# Fitting a nanobody to a tRNA intron endonuclease domain

The surface this nanobody covers combines strand residues with an acidic loop and a neighboring patch of hydrophobic side chains and lysine. It belongs to a tRNA intron endonuclease catalytic domain-containing protein from Candidatus Marsarchaeota. All structures and substitution effects here come from prediction, not measurement.

Target sequence: MSSTLKDFWSIYSIYADLTDQGKKVAYDDELGCILQIKGEKRGYVPLSYDRPLTLKALVEKAKKLEELGWIAVLAIVDEHGTVTYYSVNTRPPSLELLN

Starting nanobody: QVQLVESGGGSVQAGGSLRLSCAASGSISSIKLMAWFRQAPGKGREGVAVISDGTDYGDAVKGRFTISQDNAKNTLYLQMNSLKPEDTAMYYCAASSVILVDLRDWGDPLFKYWGQGTQVTVSS

The predicted pose of the binder on its target:
Amino acid sequence: MSSTLKDFWSIYSIYADLTDQGKKVAYDDELGCILQIKGEKRGYVPLSYDRPLTLKALVEKAKKLEELGWIAVLAIVDEHGTVTYYSVNTRPPSLELLN
Amino acid sequence: QVQLVESGGGSVQAGGSLRLSCAASGSISSIKLMAWFRQAPGKGREGVAVISDGTDYGDAVKGRFTISQDNAKNTLYLQMNSLKPEDTAMYYCAASSVILVDLRDWGDPLFKYWGQGTQVTVSS
């Protein structure tokens, strides 16, 4: 499966999951993130379960989101479309599961 | 990088009309929304009009202002009719790479690119 198809599928899965939770969200095509536009200002970084992501790349994306005023969250989509969310710490780099 | 340059501001008597323009250049292919915002002295910045495949307007300007784009979508316009003194403000062109399902959810935080503004002054 091409990376473009996996990117669409992961973005859609996250968007649908957040909408099902009653959140108002929008996709920022330039950032490659889903932004929560009401309530908490969370920026969701999508990741498909079978795609690599370096810690450096995640931290750089998280820092960019923070500079723009968004709280960075990693959203991982498994092979079934289930989404798991992690807050991203940048000092030191770490992930914390969100419930 | 996207650059936005506004023009067309000025002074006009109440009841008059003005047409603002905003020229966009640079990496414009990522732009999904364009909008006009305004800020009057001592007030916060407020949304005036937004355009994508549809349009939306702030309540204070509905029926008087019209947002539009040219065929190349490199230039944004705001036609302002029946101007009132309360329309006196600095007007800003703004652009966003965000895709909105409901255009009515537009607002200041979604816009990353801003022009330097053009002053509109409406005298009574």
């Amino acid at each position: 499966m091409s990376s473009t198809l996996k990117d669409f599928w992961s973005i859609y899965s996250i968007y649908a999951d957040l909408t099902d939770q009653g959140k108002k969200v929008a996709y920022d095509d330039e950032l490659g993130c889903i932004l929560q536009i009401k309530g908490e200002k969370r920026g969701y970084v999508p990741l498909s379960y079978d795609r690599p992501l370096t810690l450096k790349a995640l931290v750089e994306k998280a820092k960019k989101l923070e500079e723009l005023g968004w709280i960075a969250v990693l959203a991982i989509v498994d092979e079934h479309g289930t989404v798991t969310y992690y807050s991203v710490n940048t000092r030191p780099p770490s992930l914390e599961l969100l419930n | 990088q996207v650059q936005l340059v506004e023009s067309g501001g000025g002074s006009v008597q109440a009841g008059g009309s003005l047409r603002l323009s905003c020229a966009a250049s640079g990496s414009i292919s990522s732009i999904k929304l364009m909008a006009w915002f305004r800020q009057a002295p001592g007030k916060g910045r407020e949304g005036v009009a937004v355009i994508s495949d549809g349009t939306d307007y702030g309540d204070a300007v509905k029926g008087r202002f019209t947002i539009s784009q040219d065929n190349a979508k490199n230039t944004l316009y705001l036609q302002m009719n029946s101007l009132k003194p309360e329309d006196t403000a600095m007007y800003y062109c703004a652009a966003s790479s965000v895709i909105l399902v409901d255009l009515r959810d537009w607002g200041d935080p979604l816009f990353k690119y801003w022009g330097q503004g053009t002053q509109v002054t409406v005298s009574s």

Numbering is sequential along each chain, without an antibody scheme. Binder positions 30 and 32 lie in CDR1, and all others discussed lie in CDR3.

## 1. S97T+G107T

Binder S97 hydrogen-bonds to target D28, pairs backbones with D29 and rests against E30, while G107 has no steady contact. The predicted verdict is a gain, making this the working design.

T97 keeps those interactions, T107 grazes target I37, and binder S30 gains a hydrogen bond to E30. Threonine retains serine's hydroxyl and is less flexible than glycine, so the pair may steady the loop.

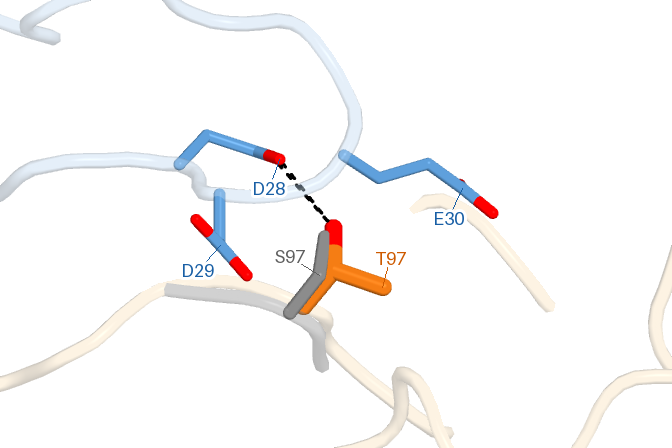
S97T beside target D28, D29 and E30, with the old side chain gray, the new one orange and target residues blue. Throughout, dashed lines are the polar contacts of just the one model drawn; only those that persist from model to model count as bonds in the text.

## 2. P109E+Y113R

Binder P109 lies against target W70, and Y113 hydrogen-bonds to E30. The model suggests lower affinity, so design 1 stays.

E109 forms a salt bridge with target K41, while R113 finds no steady partner. Binder L100 and V101 pick up target A26 and Y15, but these additions apparently cannot offset lost contacts with W70 and E30.

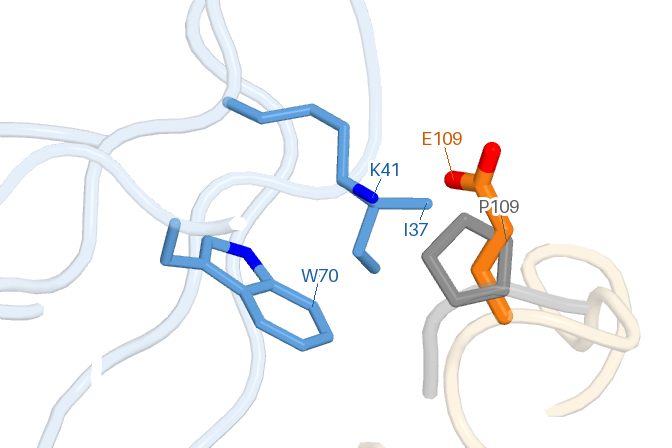
P109E with target I37, K41 and W70.

## 3. V98A+V101P+D105L

Binder V98 contacts target D28, V101 brushes Y15, and D105 lies against K24 and I37, forming a salt bridge with the lysine. Here, predicted binding gets worse.

A98 and L105 keep their neighbors, and P101 settles against Y15. The K24 salt bridge disappears, as does the one from binder K32 to target D29. Those losses may contribute, or proline may constrain the loop unfavorably.

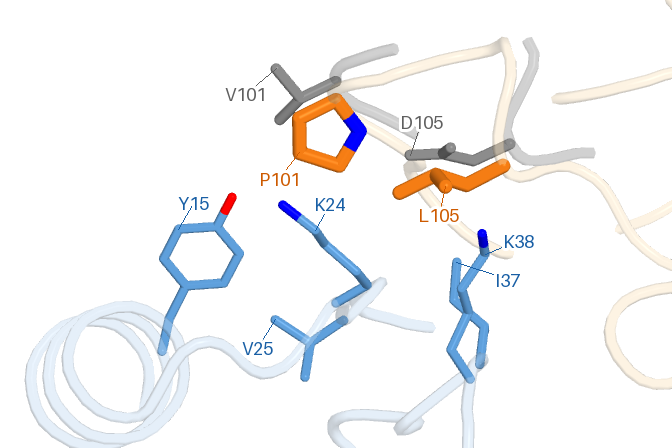
D105L and V101P with target Y15, K24, I37 and K38.

## 4. K32Y+D105Y+L110V

Binder K32 and D105 form salt bridges with target D29 and K24, and L110 leans on W70. The computed result is a large loss.

No reliable pose emerges. Removing two charge pairs while shortening a hydrophobic side chain could be too much at once.

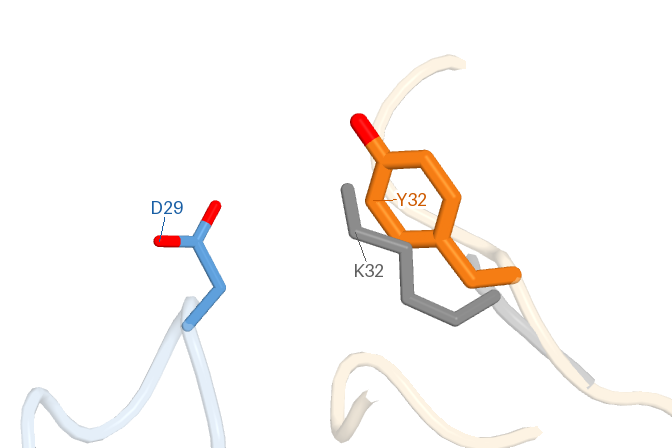
K32Y laid onto the earlier design's pose, beside target D29.

## 5. D105E+P109E

Binder D105 contacts target K24 and I37, and P109 contacts W70. The model puts affinity below the working design's.

E105 preserves the K24 salt bridge but leaves I37, while E109 trades W70 for K41. Keeping the charge pair seems insufficient when hydrophobic contact is lost.

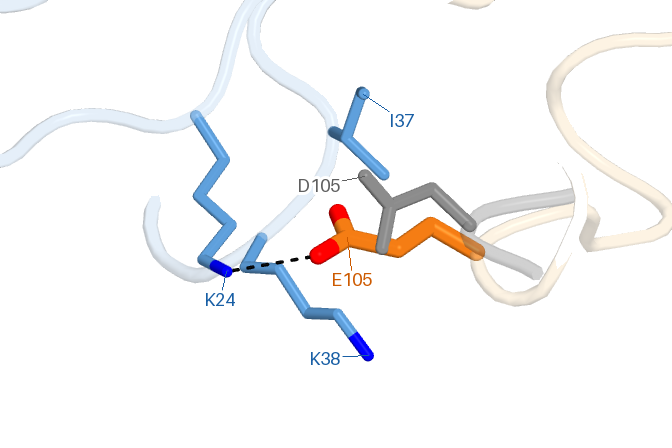
D105E with target K24, I37 and K38.

## 6. I99F+D105V+P109F

Binder I99 makes a backbone hydrogen bond with target Y27, D105 pairs with K24, and P109 touches W70. With these substitutions, predicted binding gets much worse.

The model cannot place the binder confidently. Two new aromatic rings may be hard to accommodate, and valine cannot form the salt bridge.

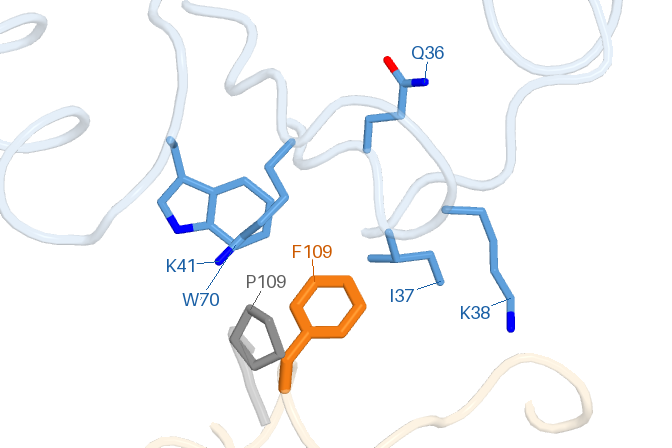
P109F with target I37, K38, K41 and W70.

## 7. T97S+D105E+L110V

Binder T97 engages target D28, D29 and E30, D105 meets K24 and I37, and L110 touches W70. The prediction is a large loss.

S97 adds a hydrogen bond to E30 as binder S30 loses its own, E105 bridges both K24 and K38, and V110 shifts from W70 to I37. These contacts do not readily explain so steep a fall.

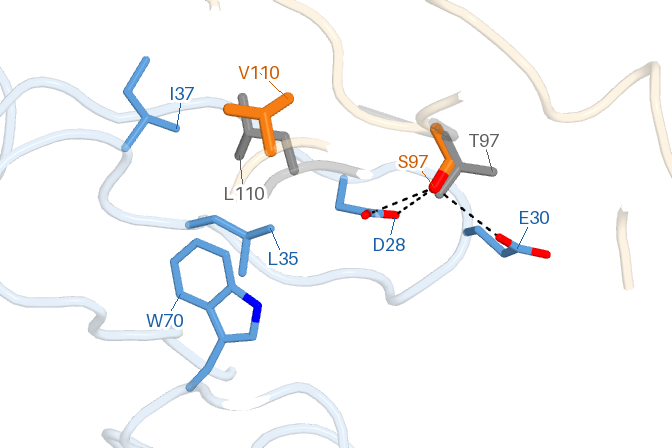
T97S and L110V with target D28, E30, I37 and W70.

## 8. S30T+P109L

Binder S30 hydrogen-bonds to target E30, and P109 rests on W70. The model suggests that affinity stays about where it was, and design 1 remains the working design.

T30 keeps the hydrogen bond, and L109 touches W70 and K41. Both preserve the original chemistry, which probably explains the tolerance.

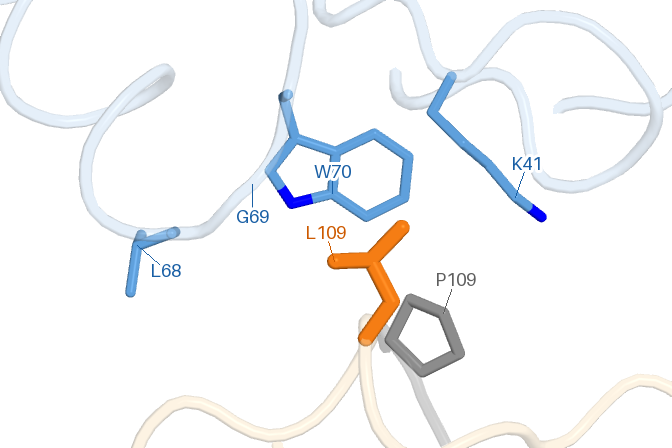
P109L with target K41, L68 and W70.

## 9. V98A+D105L+P109E

Binder V98 touches target D28, D105 meets K24 and I37, and P109 sits against W70. For this combination, predicted binding gets much better, and it becomes the working design.

A98 stays on D28 and L105 on K24. E109 now lies against I37 and hydrogen-bonds to the backbone of K38. Binder T107 closes onto I37, and L110 leaves W70 for A26 and L35. This repacking seems to outweigh losing the K24 and D29 salt bridges and T97's backbone bond. Each substitution appeared in an earlier losing design, so the benefit probably depends on context.

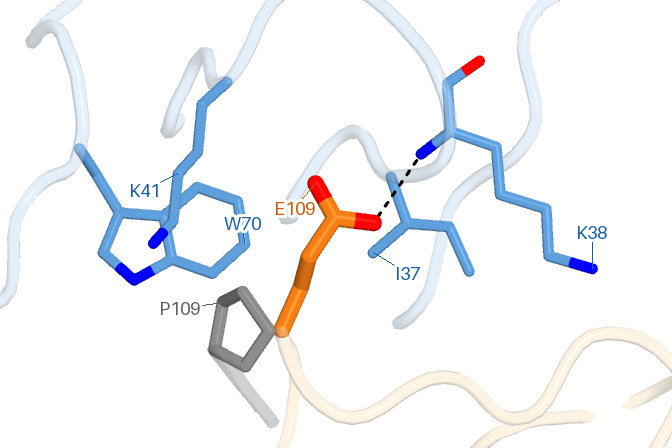
P109E with target I37, K38, K41 and W70.

## 10. I99P+L110D

Binder I99 pairs backbones with target Y27, and L110 nestles among A26, L35 and I37. The computed verdict is a large loss.

The pose becomes uncertain. Proline lacks an amide hydrogen and may disrupt backbone pairing, while aspartate would bring a charge into a hydrophobic patch.

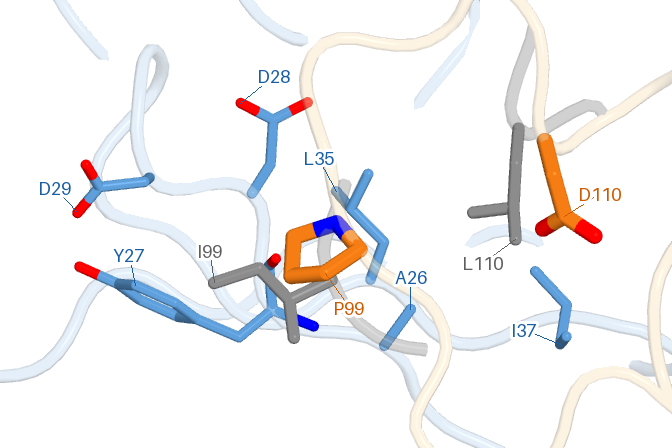
L110D and I99P laid onto the earlier design's pose, with target A26, Y27, L35 and I37.

## 11. L100V+E109L+Y113V

Binder L100 skims target V25, A26 and I37, E109 contacts I37 and bonds to the K38 backbone, and Y113 grazes E30. The model suggests far lower affinity.

No dependable pose remains. Leucine at 109 was tolerated in design 8, but its side chain cannot supply the hydrogen bond on which the new arrangement may rely.

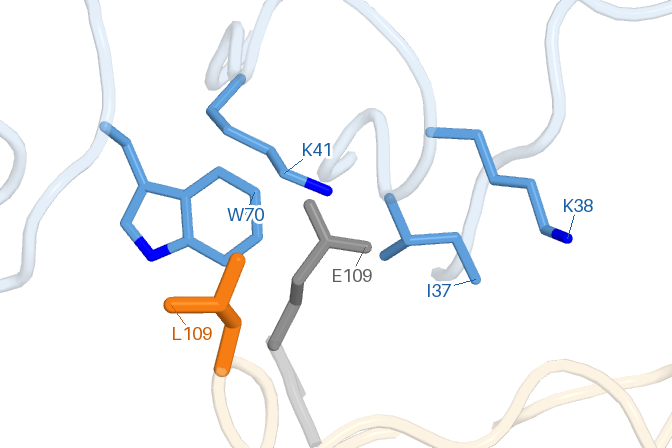
E109L with target I37, K38, K41 and W70.

## 12. I99M+L105I+T107W

Binder I99 bonds to the backbone of target Y27, L105 rests on K24, and T107 on I37. With this set, predicted binding deteriorates sharply.

The binder again has no convincing placement. Tryptophan may be too bulky beside I37, though either accompanying substitution could be responsible.

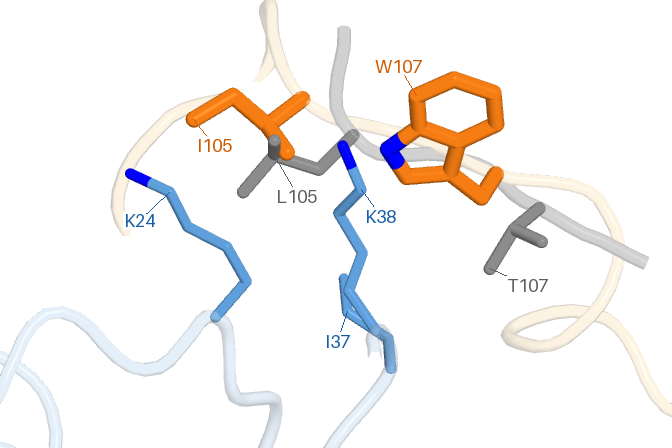
T107W and L105I with target K24, I37 and K38.

## 13. S30I+R104K+Y113R

Binder S30 and Y113 only brush target E30, as R104 does K38. The predicted outcome is a gain, and all three are carried forward.

I30 and K104 remain peripheral, but R113 forms a salt bridge with E30, and T97 regains its backbone bond to D29. A firmer grip on the acidic loop is the likely reason. The same arginine found no partner in design 2, so its surroundings appear to matter.

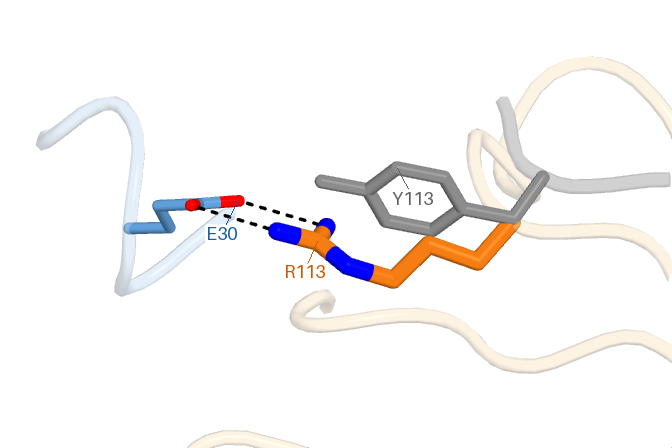
Y113R beside target E30.

## 14. T97V+L100D+L105E

Binder T97 hydrogen-bonds to target D28 and D29, L100 contacts A26, and L105 contacts K24. The model expects a steep drop in affinity.

There is no trustworthy pose to inspect. Valine removes the hydroxyl beside D28, and two acids replace nonpolar contacts; any of these could be costly.

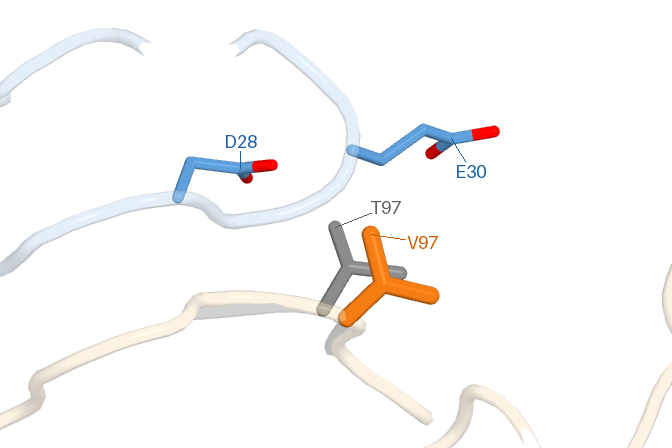
T97V laid onto the earlier design's pose, with target D28 and E30.

## 15. E109D+R113K

Binder E109 touches target I37 and W70 and bonds to the K38 backbone, while R113 pairs with E30. For this pair, predicted binding gets worse.

K113 keeps the salt bridge. D109 stays on W70 but exchanges I37 and K38 for a salt bridge with K41, and binder L100 loses A26. Aspartate may be too short to hold glutamate's position.

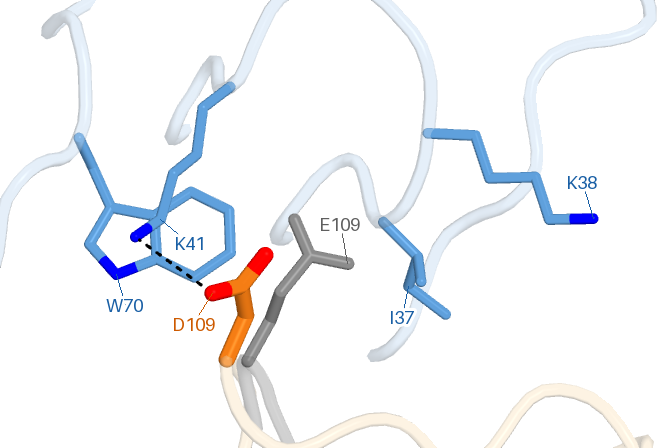
E109D with target I37, K38, K41 and W70.

## 16. L100I+E109P+R113Y

Binder L100 lies on target A26, E109 engages I37, W70 and the K38 backbone, and R113 bridges to E30. The computed result is a large loss.

I100 keeps A26, P109 touches K41 and W70, and Y113 offers E30 only a hydrogen bond. Binder L105 gains I37 and L110 regains W70, but T107 leaves I37 and L110 leaves A26. The reversions appear to undo both the repacking and the charge pair.

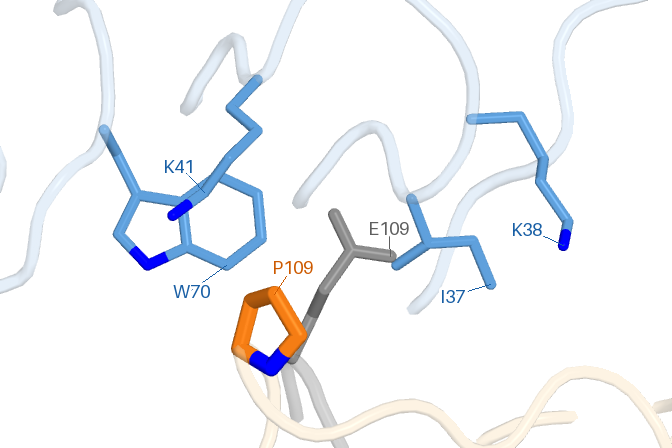
E109P with target I37, K38, K41 and W70.

## What this target wants

Design 13 is the best overall, with a confidently modelled interface and far better predicted binding than the start. It carries S30I+S97T+V98A+R104K+D105L+G107T+P109E+Y113R.

Final nanobody: QVQLVESGGGSVQAGGSLRLSCAASGSISIIKLMAWFRQAPGKGREGVAVISDGTDYGDAVKGRFTISQDNAKNTLYLQMNSLKPEDTAMYYCAASTAILVDLKLWTDELFKRWGQGTQVTVSS

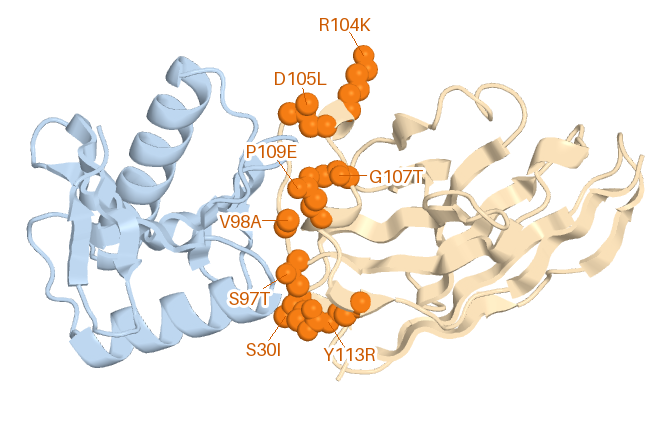
The final complex, target pale blue and binder pale orange, with side chains that differ from the start as orange spheres.

The predictions favor an interface carried mainly by CDR3, although no substitution was tested alone. The target's acidic loop suits a hydroxyl at binder 97 for D28, with positive charges at K112 for D28 and E30 and at R113 for E30. Binder A98 and K32 rest against D28 and D29, and I99 pairs backbones with Y27.

On the neighboring patch, they favor leucine at binder 110 against target A26, L35 and I37, leucines at 100 and 105 against A26 and K24, and a compact threonine at 107 against I37. Glutamate suits 109 when it reaches the K38 backbone.

They disfavor combinations that replace I99, shorten L110, put acids at 100 or 110, or introduce bulky aromatics. Extra salt bridges to target K38 or K41 never accompany a predicted gain, so on this side close packing looks more useful than added charge pairs.